User: The target is a DUF192 domain-containing protein from a Paracoccaceae bacterium, and the binder is a nanobody, numbered sequentially.

Target: MIWYFVSLLKFALPVFSGLFLYGNILNASDDSFCDPENLEIVTTNKLLLYKVEVADTVYTRQKGLMNRKHLPSNRGMLFIFDRLHYAKMWMKNTSVVLDIIFVNELGIITKIIREAEPFSLKIHSSNRPVKFVLEVPSFGKNSNLINVGNSISHCYIENK

Starting binder: QVQLQESGGGLVQAGGSLRLSCAASGHTDNLASMGWFRQAPGKEREFVGAIIVDDGETSYADSVKDRFTISRDNAKNTVYLEMNNLKPEDTAVYYCAARTFVRLPSGRTTLIPYWGQGTQVTVSS

Folding the sequences together gives this model.
Amino acid sequence: MIWYFVSLLKFALPVFSGLFLYGNILNASDDSFCDPENLEIVTTNKLLLYKVEVADTVYTRQKGLMNRKHLPSNRGMLFIFDRLHYAKMWMKNTSVVLDIIFVNELGIITKIIREAEPFSLKIHSSNRPVKFVLEVPSFGKNSNLINVGNSISHCYIENK
Amino acid sequence: QVQLQESGGGLVQAGGSLRLSCAASGHTDNLASMGWFRQAPGKEREFVGAIIVDDGETSYADSVKDRFTISRDNAKNTVYLEMNNLKPEDTAVYYCAARTFVRLPSGRTTLIPYWGQGTQVTVSS
């Protein structure tokens, strides 16, 4: 509840320009209606479009993409954690071959696990504190364009 | 710098069709996407649809998904919005939007948005 009021106050003062701010460069993401399914990956030469499910509770994060028989190449899951932490992910009960993408609080990709083995209980660690994890199918049309240092844009991610 | 010029707005009866155009000019070498937003009186601006410049992939808001089509003329940097089966709730100012890739000093790539002036679409019952 209180967080929504704080966010609205940020946009309540756009007309008063007594202090010039540089936010104009990256301000478009909050100007539109938030659709949590829409996610973009900004690569060097392409904008990659995904439709994601959001996992932002203990239950949804633990379930993840378990027991999915099919996952179209433009689909995936965005895991959102309450705070920065060392994320640990696995492929328990997960039959789709996934890339596991670790993302810091600014939406920057810090590590990618490619072609994580289905059903494996191997733990994949972020090695650095992250706020988000993105899981997408490994063999999508543009999977090879996603690299460490690319940005993820989503209405629940504040890019700076 | 990218300049966006919209055209094709107007008055149309419910059930009718309308085609909007948006031409991009200026520094268009780094266009990432083009698309449409709309704003009805007393409402927030909302996403309508967009096209990825590189591969032509499109995305639409659910409210228009089966009635509106976005296409692009690659040679002219022009995006179109074909609006069919128009309803009174489609009445709004329609804004063309574009985003360009920008390389930051850090080496990261981000997007910068550009907006057209808007064109009025009015759907009468």
């Amino acid at each position: 509840m209180i967080w929504y009021f704080v966010s609205l106050l940020k946009f309540a003062l756009p007309v008063f320009s007594g202090l010039f701010l540089y936010g104009n460069i990256l301000n478009a993401s909050d100007d539109s209606f938030c659709d949590p399914e829409n996610l973009e990956i900004v690569t060097t030469n392409k904008l990659l479009l995904y439709k994601v499910e959001v996992a932002d509770t203990v239950y949804t994060r633990q379930k993840g993409l378990m027991n999915r028989k099919h996952l179209p190449s433009n689909r995936g899951m965005l895991f959102i954690f309450d705070r920065l932490h060392y994320a640990k992910m696995w492929m328990k009960n997960t039959s789709v071959v996934l890339d596991i993408i670790f993302v810091n609080e600014l939406g920057i990709i810090t590590k990618i696990i490619r072609e994580a083995e289905p059903f494996s209980l191997k733990i994949h660690s972020s090695n650095r504190p992250v706020k988000f994890v993105l899981e997408v199918p490994s063999f999508g049309k543009n999977s090879n364009l996603i690299n460490v240092g690319n940005s993820i844009s989503h209405c629940y991610i504040e890019n700076k | 710098q990218v300049q966006l010029q919209e055209s094709g707005g107007g008055l149309v009866q419910a059930g009718g069709s309308l085609r909007l155009s948006c031409a991009a000019s200026g520094h268009t070498d780094n266009l990432a996407s083009m698309g449409w937003f709309r704003q009805a009186p007393g409402k927030e601006r909302e996403f309508v649809g967009a096209i990825i410049v590189d591969d032509g992939e499109t995305s639409y808001a659910d409210s228009v998904k089966d009635r509106f089509t976005i296409s692009r003329d690659n040679a002219k940097n022009t995006v179109y919005l074909e609006m069919n089966n128009l309803k009174p709730e489609d009445t709004a100012v329609y804004y063309c939007a574009a985003r360009t890739f920008v390389r930051l000093p850090s080496g990261r790539t981000t997007l910068i948005p550009y907006w057209g002036q808007g064109t009025q679409v009015t759907v009468s019952s």

What is the site like?

Model: It spans strands and loops, with hydrophobic V42, L47 and L49 near charged E40 and K46. All structures and outcomes here come from computed comparisons, not measurements. Each mutant builds on the reference, the best design so far.

User: In CDR3, R99 forms a salt bridge with target E40, and F101 rests against target V42 and N45 through L47. Could R99V+F101L cost the binder some grip?

Model: Yes, the predicted grip loosens sharply, with no reliable pose. Valine cannot form that salt bridge, which may contribute.

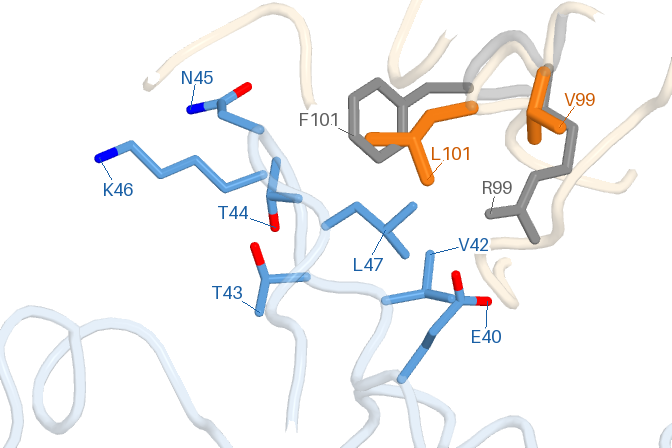
R99V+F101L near target E40 and V42 through L47, with old side chains gray, new ones orange and target residues blue. Throughout, dashed lines are the polar contacts of just the one model drawn; the description keeps to bonds found in a majority of the models.

User: CDR3's R108 contacts target I108, while I112 has no steady partner. Is R108I+I112W likely to gain or lose affinity?

Model: Likely to lose a great deal. No dependable pose emerges, so the cause is unclear.

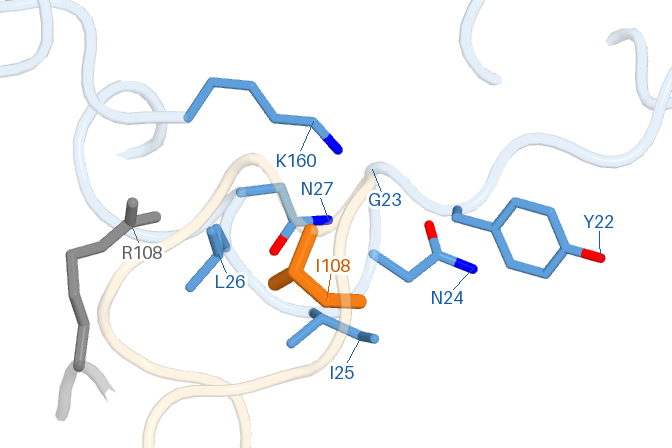
R108I with target Y22 through N27 and K160.

User: In CDR2, D54 pairs with target K46 and S59 grazes target L49 and K51; CDR3's L111 meets target V42 and L47. Does D54P+S59N+L111M weaken or strengthen association?

Model: It weakens it greatly in the model, leaving placement uncertain. Proline removes a charge pair and may distort the loop.

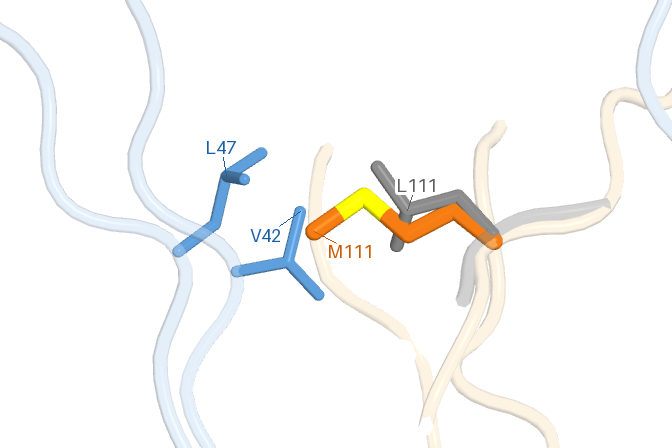
L111M with target V42 and L47.

User: CDR1's S33 skims target L47, and CDR2's D55 skims target K141 and N142. Could S33D+D55Y loosen the grip?

Model: Yes, the modelled grip is far looser, without a settled pose. A charge beside hydrophobic L47 may be costly.

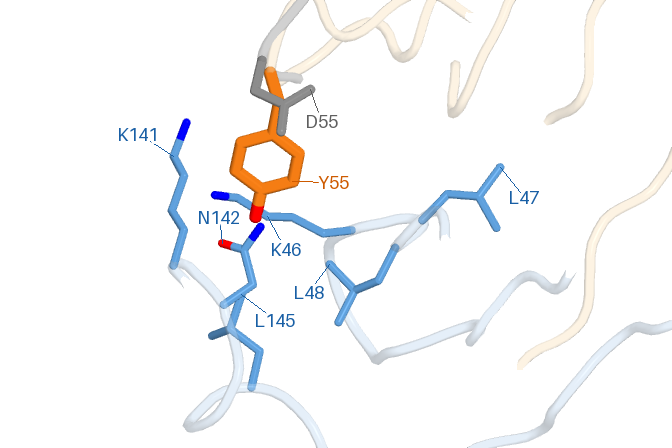
D55Y near target K141, N142 and L145.

User: F101 lies against target V42 and N45 through L47; CDR3's T109 brushes target V42 through T44 and S151. Should F101Y+T109I gain or lose affinity?

Model: It is expected to lose heavily, and cannot be placed reliably. Both changes add bulk near target V42, so crowding is possible.

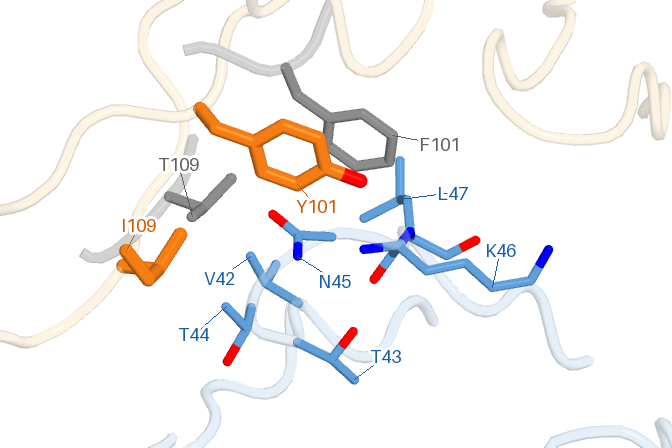
F101Y+T109I with target V42 through L47.

User: S33, D55 and S59 lightly touch target L47, K141/N142 and L49/K51, respectively. Does S33A+D55N+S59T weaken or strengthen association?

Model: It is predicted to weaken it. The pose is uncertain, and such faint original contacts don't explain the loss.

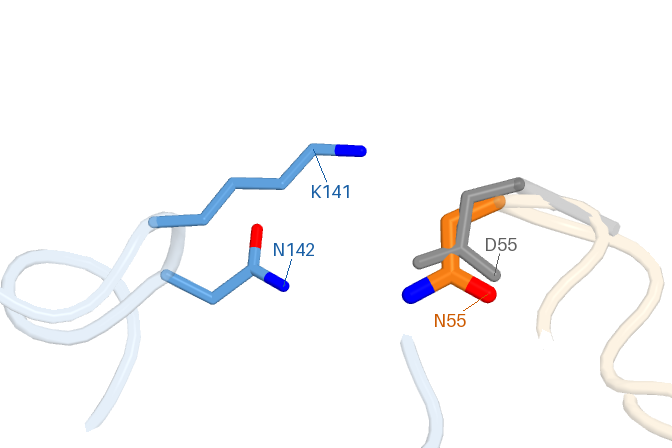
D55N with target K141 and N142.

User: R99 pairs with target E40, and CDR3's P113 rests on target A28. Could R99K+P113A cost some grip?

Model: No, the predicted grip stays about the same, and the reference stands. Lysine keeps the salt bridge, suggesting positive charge is what matters, while A113 grazes target I25. The pose shifts, bringing binder A32, F47 and S59 against target L47, D35 and L49, respectively.

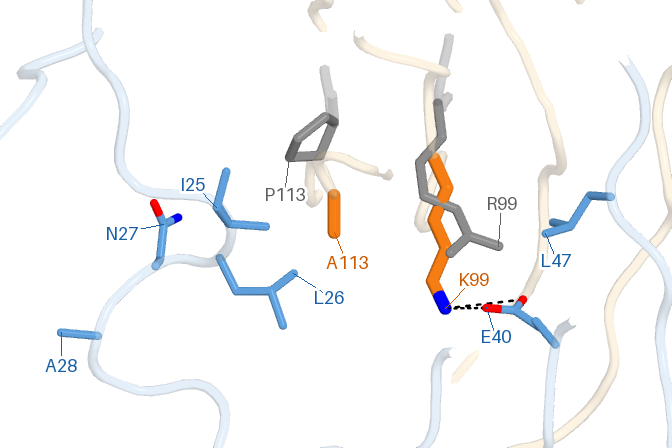
R99K+P113A with target E40 and I25 through A28.

User: R99 meets target E40, F101 the target stretch around K46, and P113 target A28. Is R99I+F101W+P113T likely to gain or lose affinity?

Model: Likely to lose substantially, with no trustworthy pose. Position 99 again loses its charge, though tryptophan may also be too large.

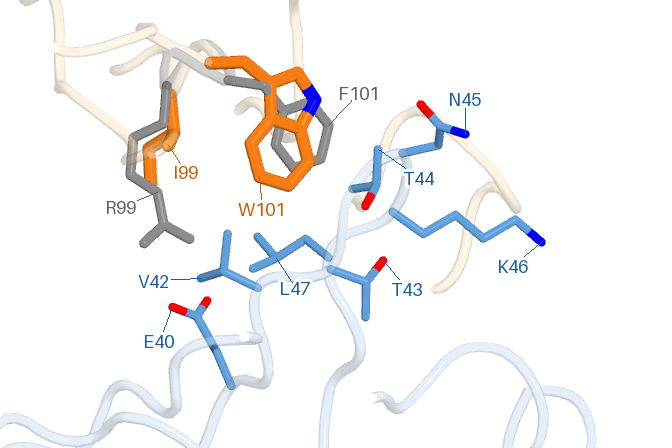
R99I+F101W near target E40 and V42 through L47.

User: In CDR2, V53 has no steady contact and E57 grazes target L49. Does V53W+E57S weaken or strengthen association?

Model: It strengthens the predicted association and becomes the reference. W53 still lacks a partner and S57 still grazes L49, but the pose shifts and binder T109 settles against target T44. These contacts don't show which change helps.

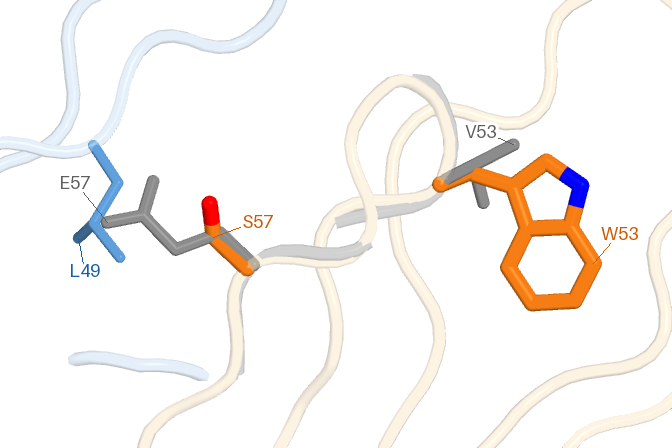
V53W+E57S with target L49.

User: T109 now rests on target T44, and T110 skims target V42. Could T109L+T110V loosen the grip?

Model: Yes, the computed grip loosens drastically, with no clear pose. Both threonines lose their hydroxyls, and leucine may crowd the target loop.

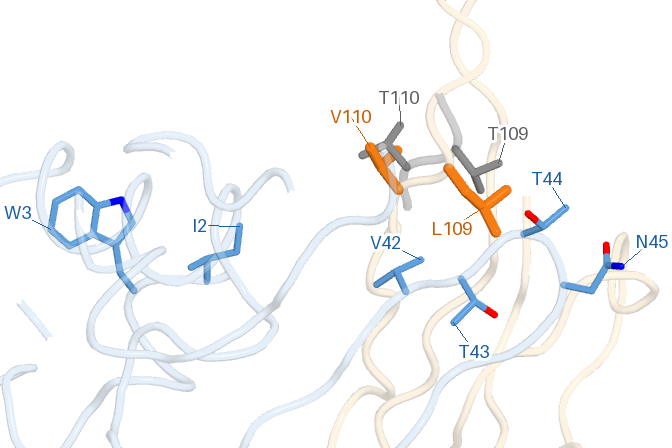
T109L+T110V near target V42 through N45.

User: S57 and T58 both brush target L49. Should S57Q+T58I gain or lose affinity?

Model: Likely neither; predicted affinity holds, and the reference stays. In a shifted pose, Q57 leans on L49 while I58 loses contact, perhaps an even trade.

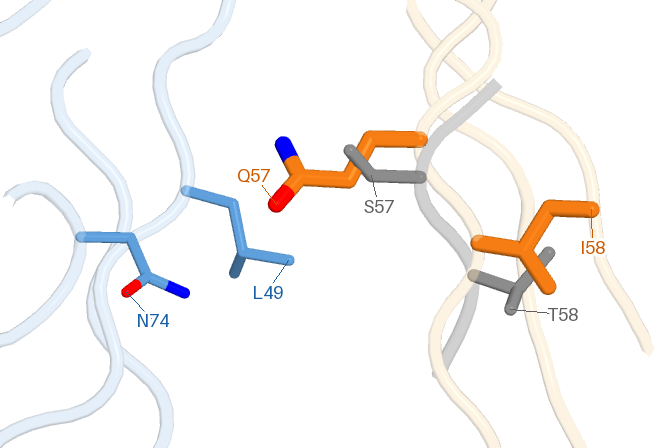
S57Q+T58I with target L49 and N74.

User: F101 contacts target V42 and N45 through L47, and R108 contacts target I108 and G149. Does F101L+R108Q weaken or strengthen association?

Model: It strengthens it in the model, and both changes enter the reference. L101 keeps N45 and K46, Q108 only grazes I108, and binder T109 gains target V42 as the pose shifts. Smaller side chains may let CDR3 seat better. Leucine's acceptance here casts suspicion on R99V in the earlier pairing, though the background differs.

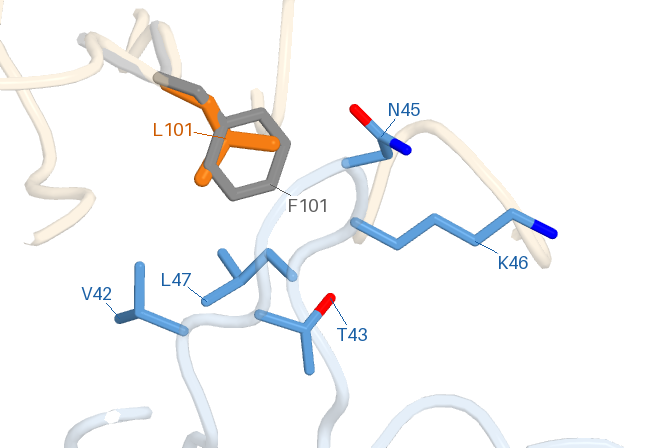
F101L with target V42 and N45 through L47.

User: S57 lightly touches target L49, S59 target N38 and K51, and Q108 target I108. Could S57W+S59T+Q108L cost some grip?

Model: Yes, the predicted grip loosens greatly. The pose moves, W57 presses against L49, T59 keeps its light contacts, and L108 skims target I108, G149 and S151. The contacts don't explain so large a loss.

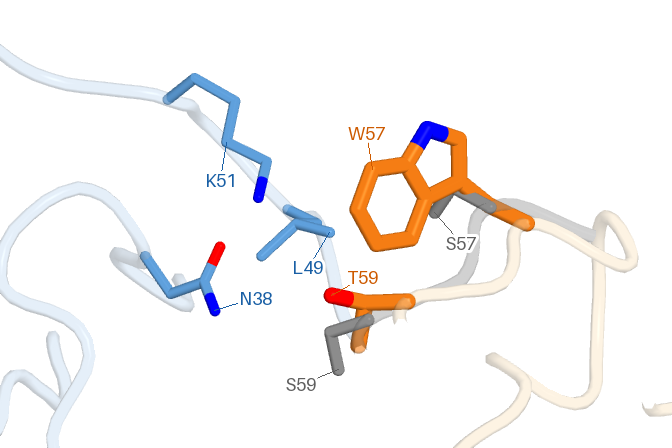
S57W+S59T with target N38, L49 and K51.

User: L101 meets target N45 and K46, L111 meets target V42 and L47, and Y114 has no steady partner. Is L101G+L111E+Y114F likely to gain or lose affinity?

Model: Likely to lose much of it, with no credible pose. Glycine removes a contacting side chain, and glutamate probably suits the hydrophobic V42/L47 patch poorly.

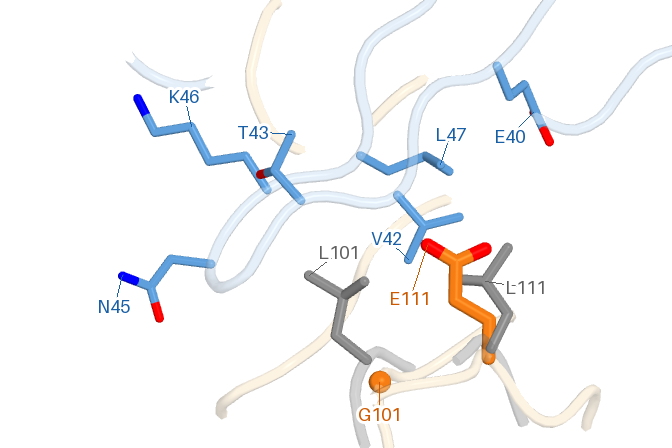
L101G+L111E near target E40, V42, K46 and L47.

User: CDR2's I52 lies against target L47 and L49, and S57 grazes L49. Does I52V+S57L weaken or strengthen association?

Model: It weakens the modelled association. V52 and L57 both contact L49, but in the shifted pose both V52 and binder L111 lose L47. Valine may be too short to cover that leucine.

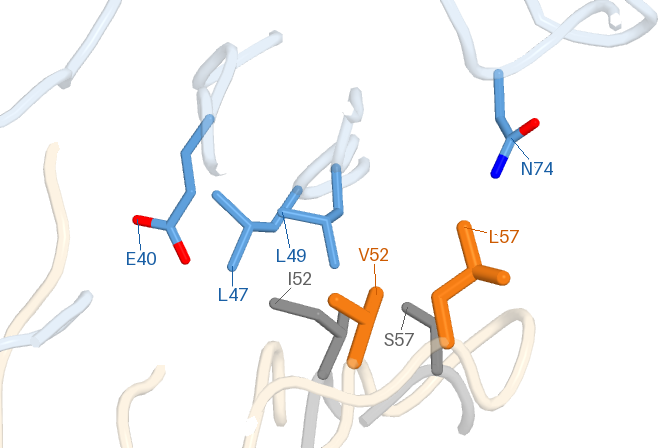
I52V+S57L with target L47 and L49.

User: T109 sits against target V42 and T44, while I112 lacks a steady contact. Could T109H+I112W loosen the grip?

Model: Yes, the expected grip is much looser, and placement is unreliable. Every mutant enlarging 109 or carrying W112 fares badly, so either could be responsible.

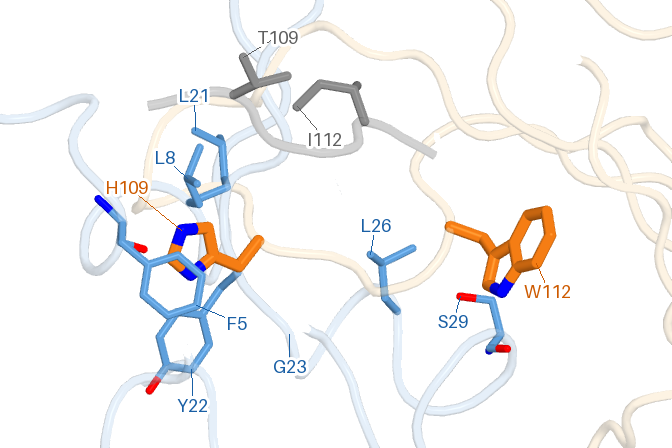
T109H+I112W with target L21, Y22 and L26.

User: D54 forms a salt bridge with target K46; CDR1's D29 and CDR3's I112 have no steady partners. Should D29S+D54Y+I112K gain or lose affinity?

Model: It is predicted to gain, and becomes the reference. The pose shifts, and Y54 lies against target K46, L48 and L145, while S29 and K112 remain without partners. The ring's broader nonpolar contact may outweigh the lost charge pair.

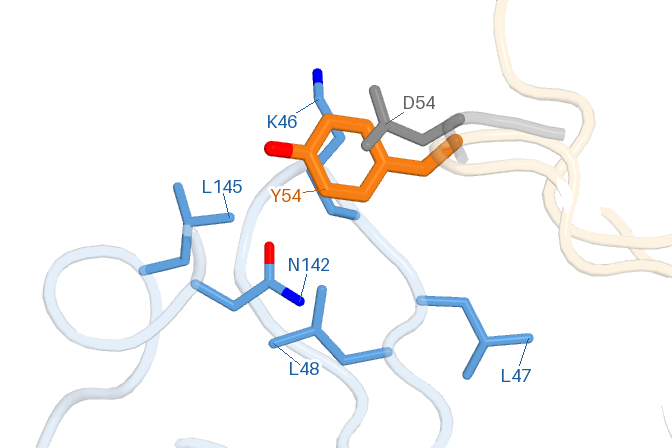
D54Y with target K46, L48 and L145.

User: Y54 covers target K46, L48 and L145, and CDR3's R103 brushes target T44. Does Y54D+R103L weaken or strengthen association?

Model: It weakens the predicted association, so the reference stays. The pose shifts: D54 regains the salt bridge but loses L48 and L145, and L103 has no steady contact. This supports tyrosine at 54, without isolating it.

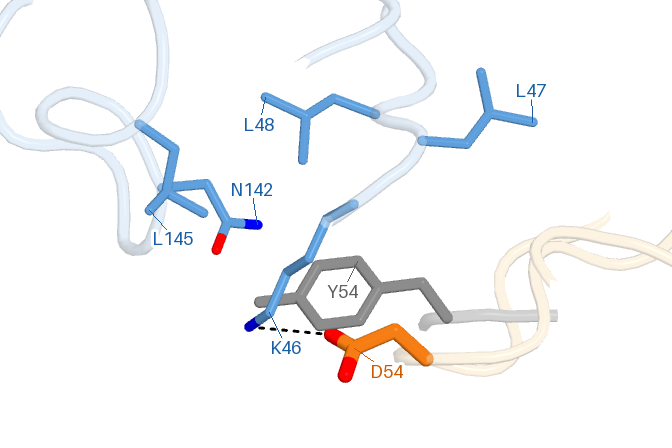
Y54D with target K46, L48 and L145.

User: Which design comes out best?

Model: The one carrying D29S+V53W+D54Y+E57S+F101L+R108Q+I112K. It is predicted to bind far better than the start, with a confidently modelled interface.

Final binder: QVQLQESGGGLVQAGGSLRLSCAASGHTSNLASMGWFRQAPGKEREFVGAIIWYDGSTSYADSVKDRFTISRDNAKNTVYLEMNNLKPEDTAVYYCAARTLVRLPSGQTTLKPYWGQGTQVTVSS

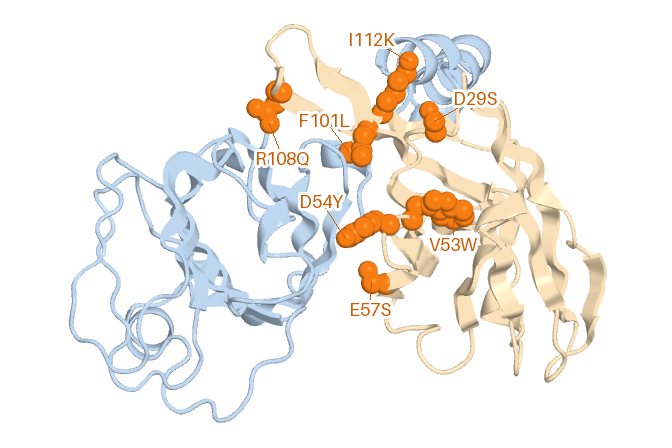
The final complex, with the target pale blue, the binder pale orange and changed side chains as orange spheres.

User: What does this target want from a binder?

Model: The predictions favor hydrophobic cover for target V42, L47 and L49, supplied by binder A32, I52 and L111, with a compact T109 against V42. They favor a positive residue at 99 for target E40, and tyrosine at 54 across target K46, L48 and L145.

Around these, binder L101 meets target N45 and K46, and Q108 hydrogen-bonds to the backbone of target G149. Framework F47 and W115 contact target F33 and L26, respectively.

The predictions argue against removing the charge at 99, enlarging 101 or 109, shortening 52, or placing acids beside target L47. Extra contact with target L49 brings no predicted gain in these mutants. Since every mutant combines changes, each single-position preference remains an inference.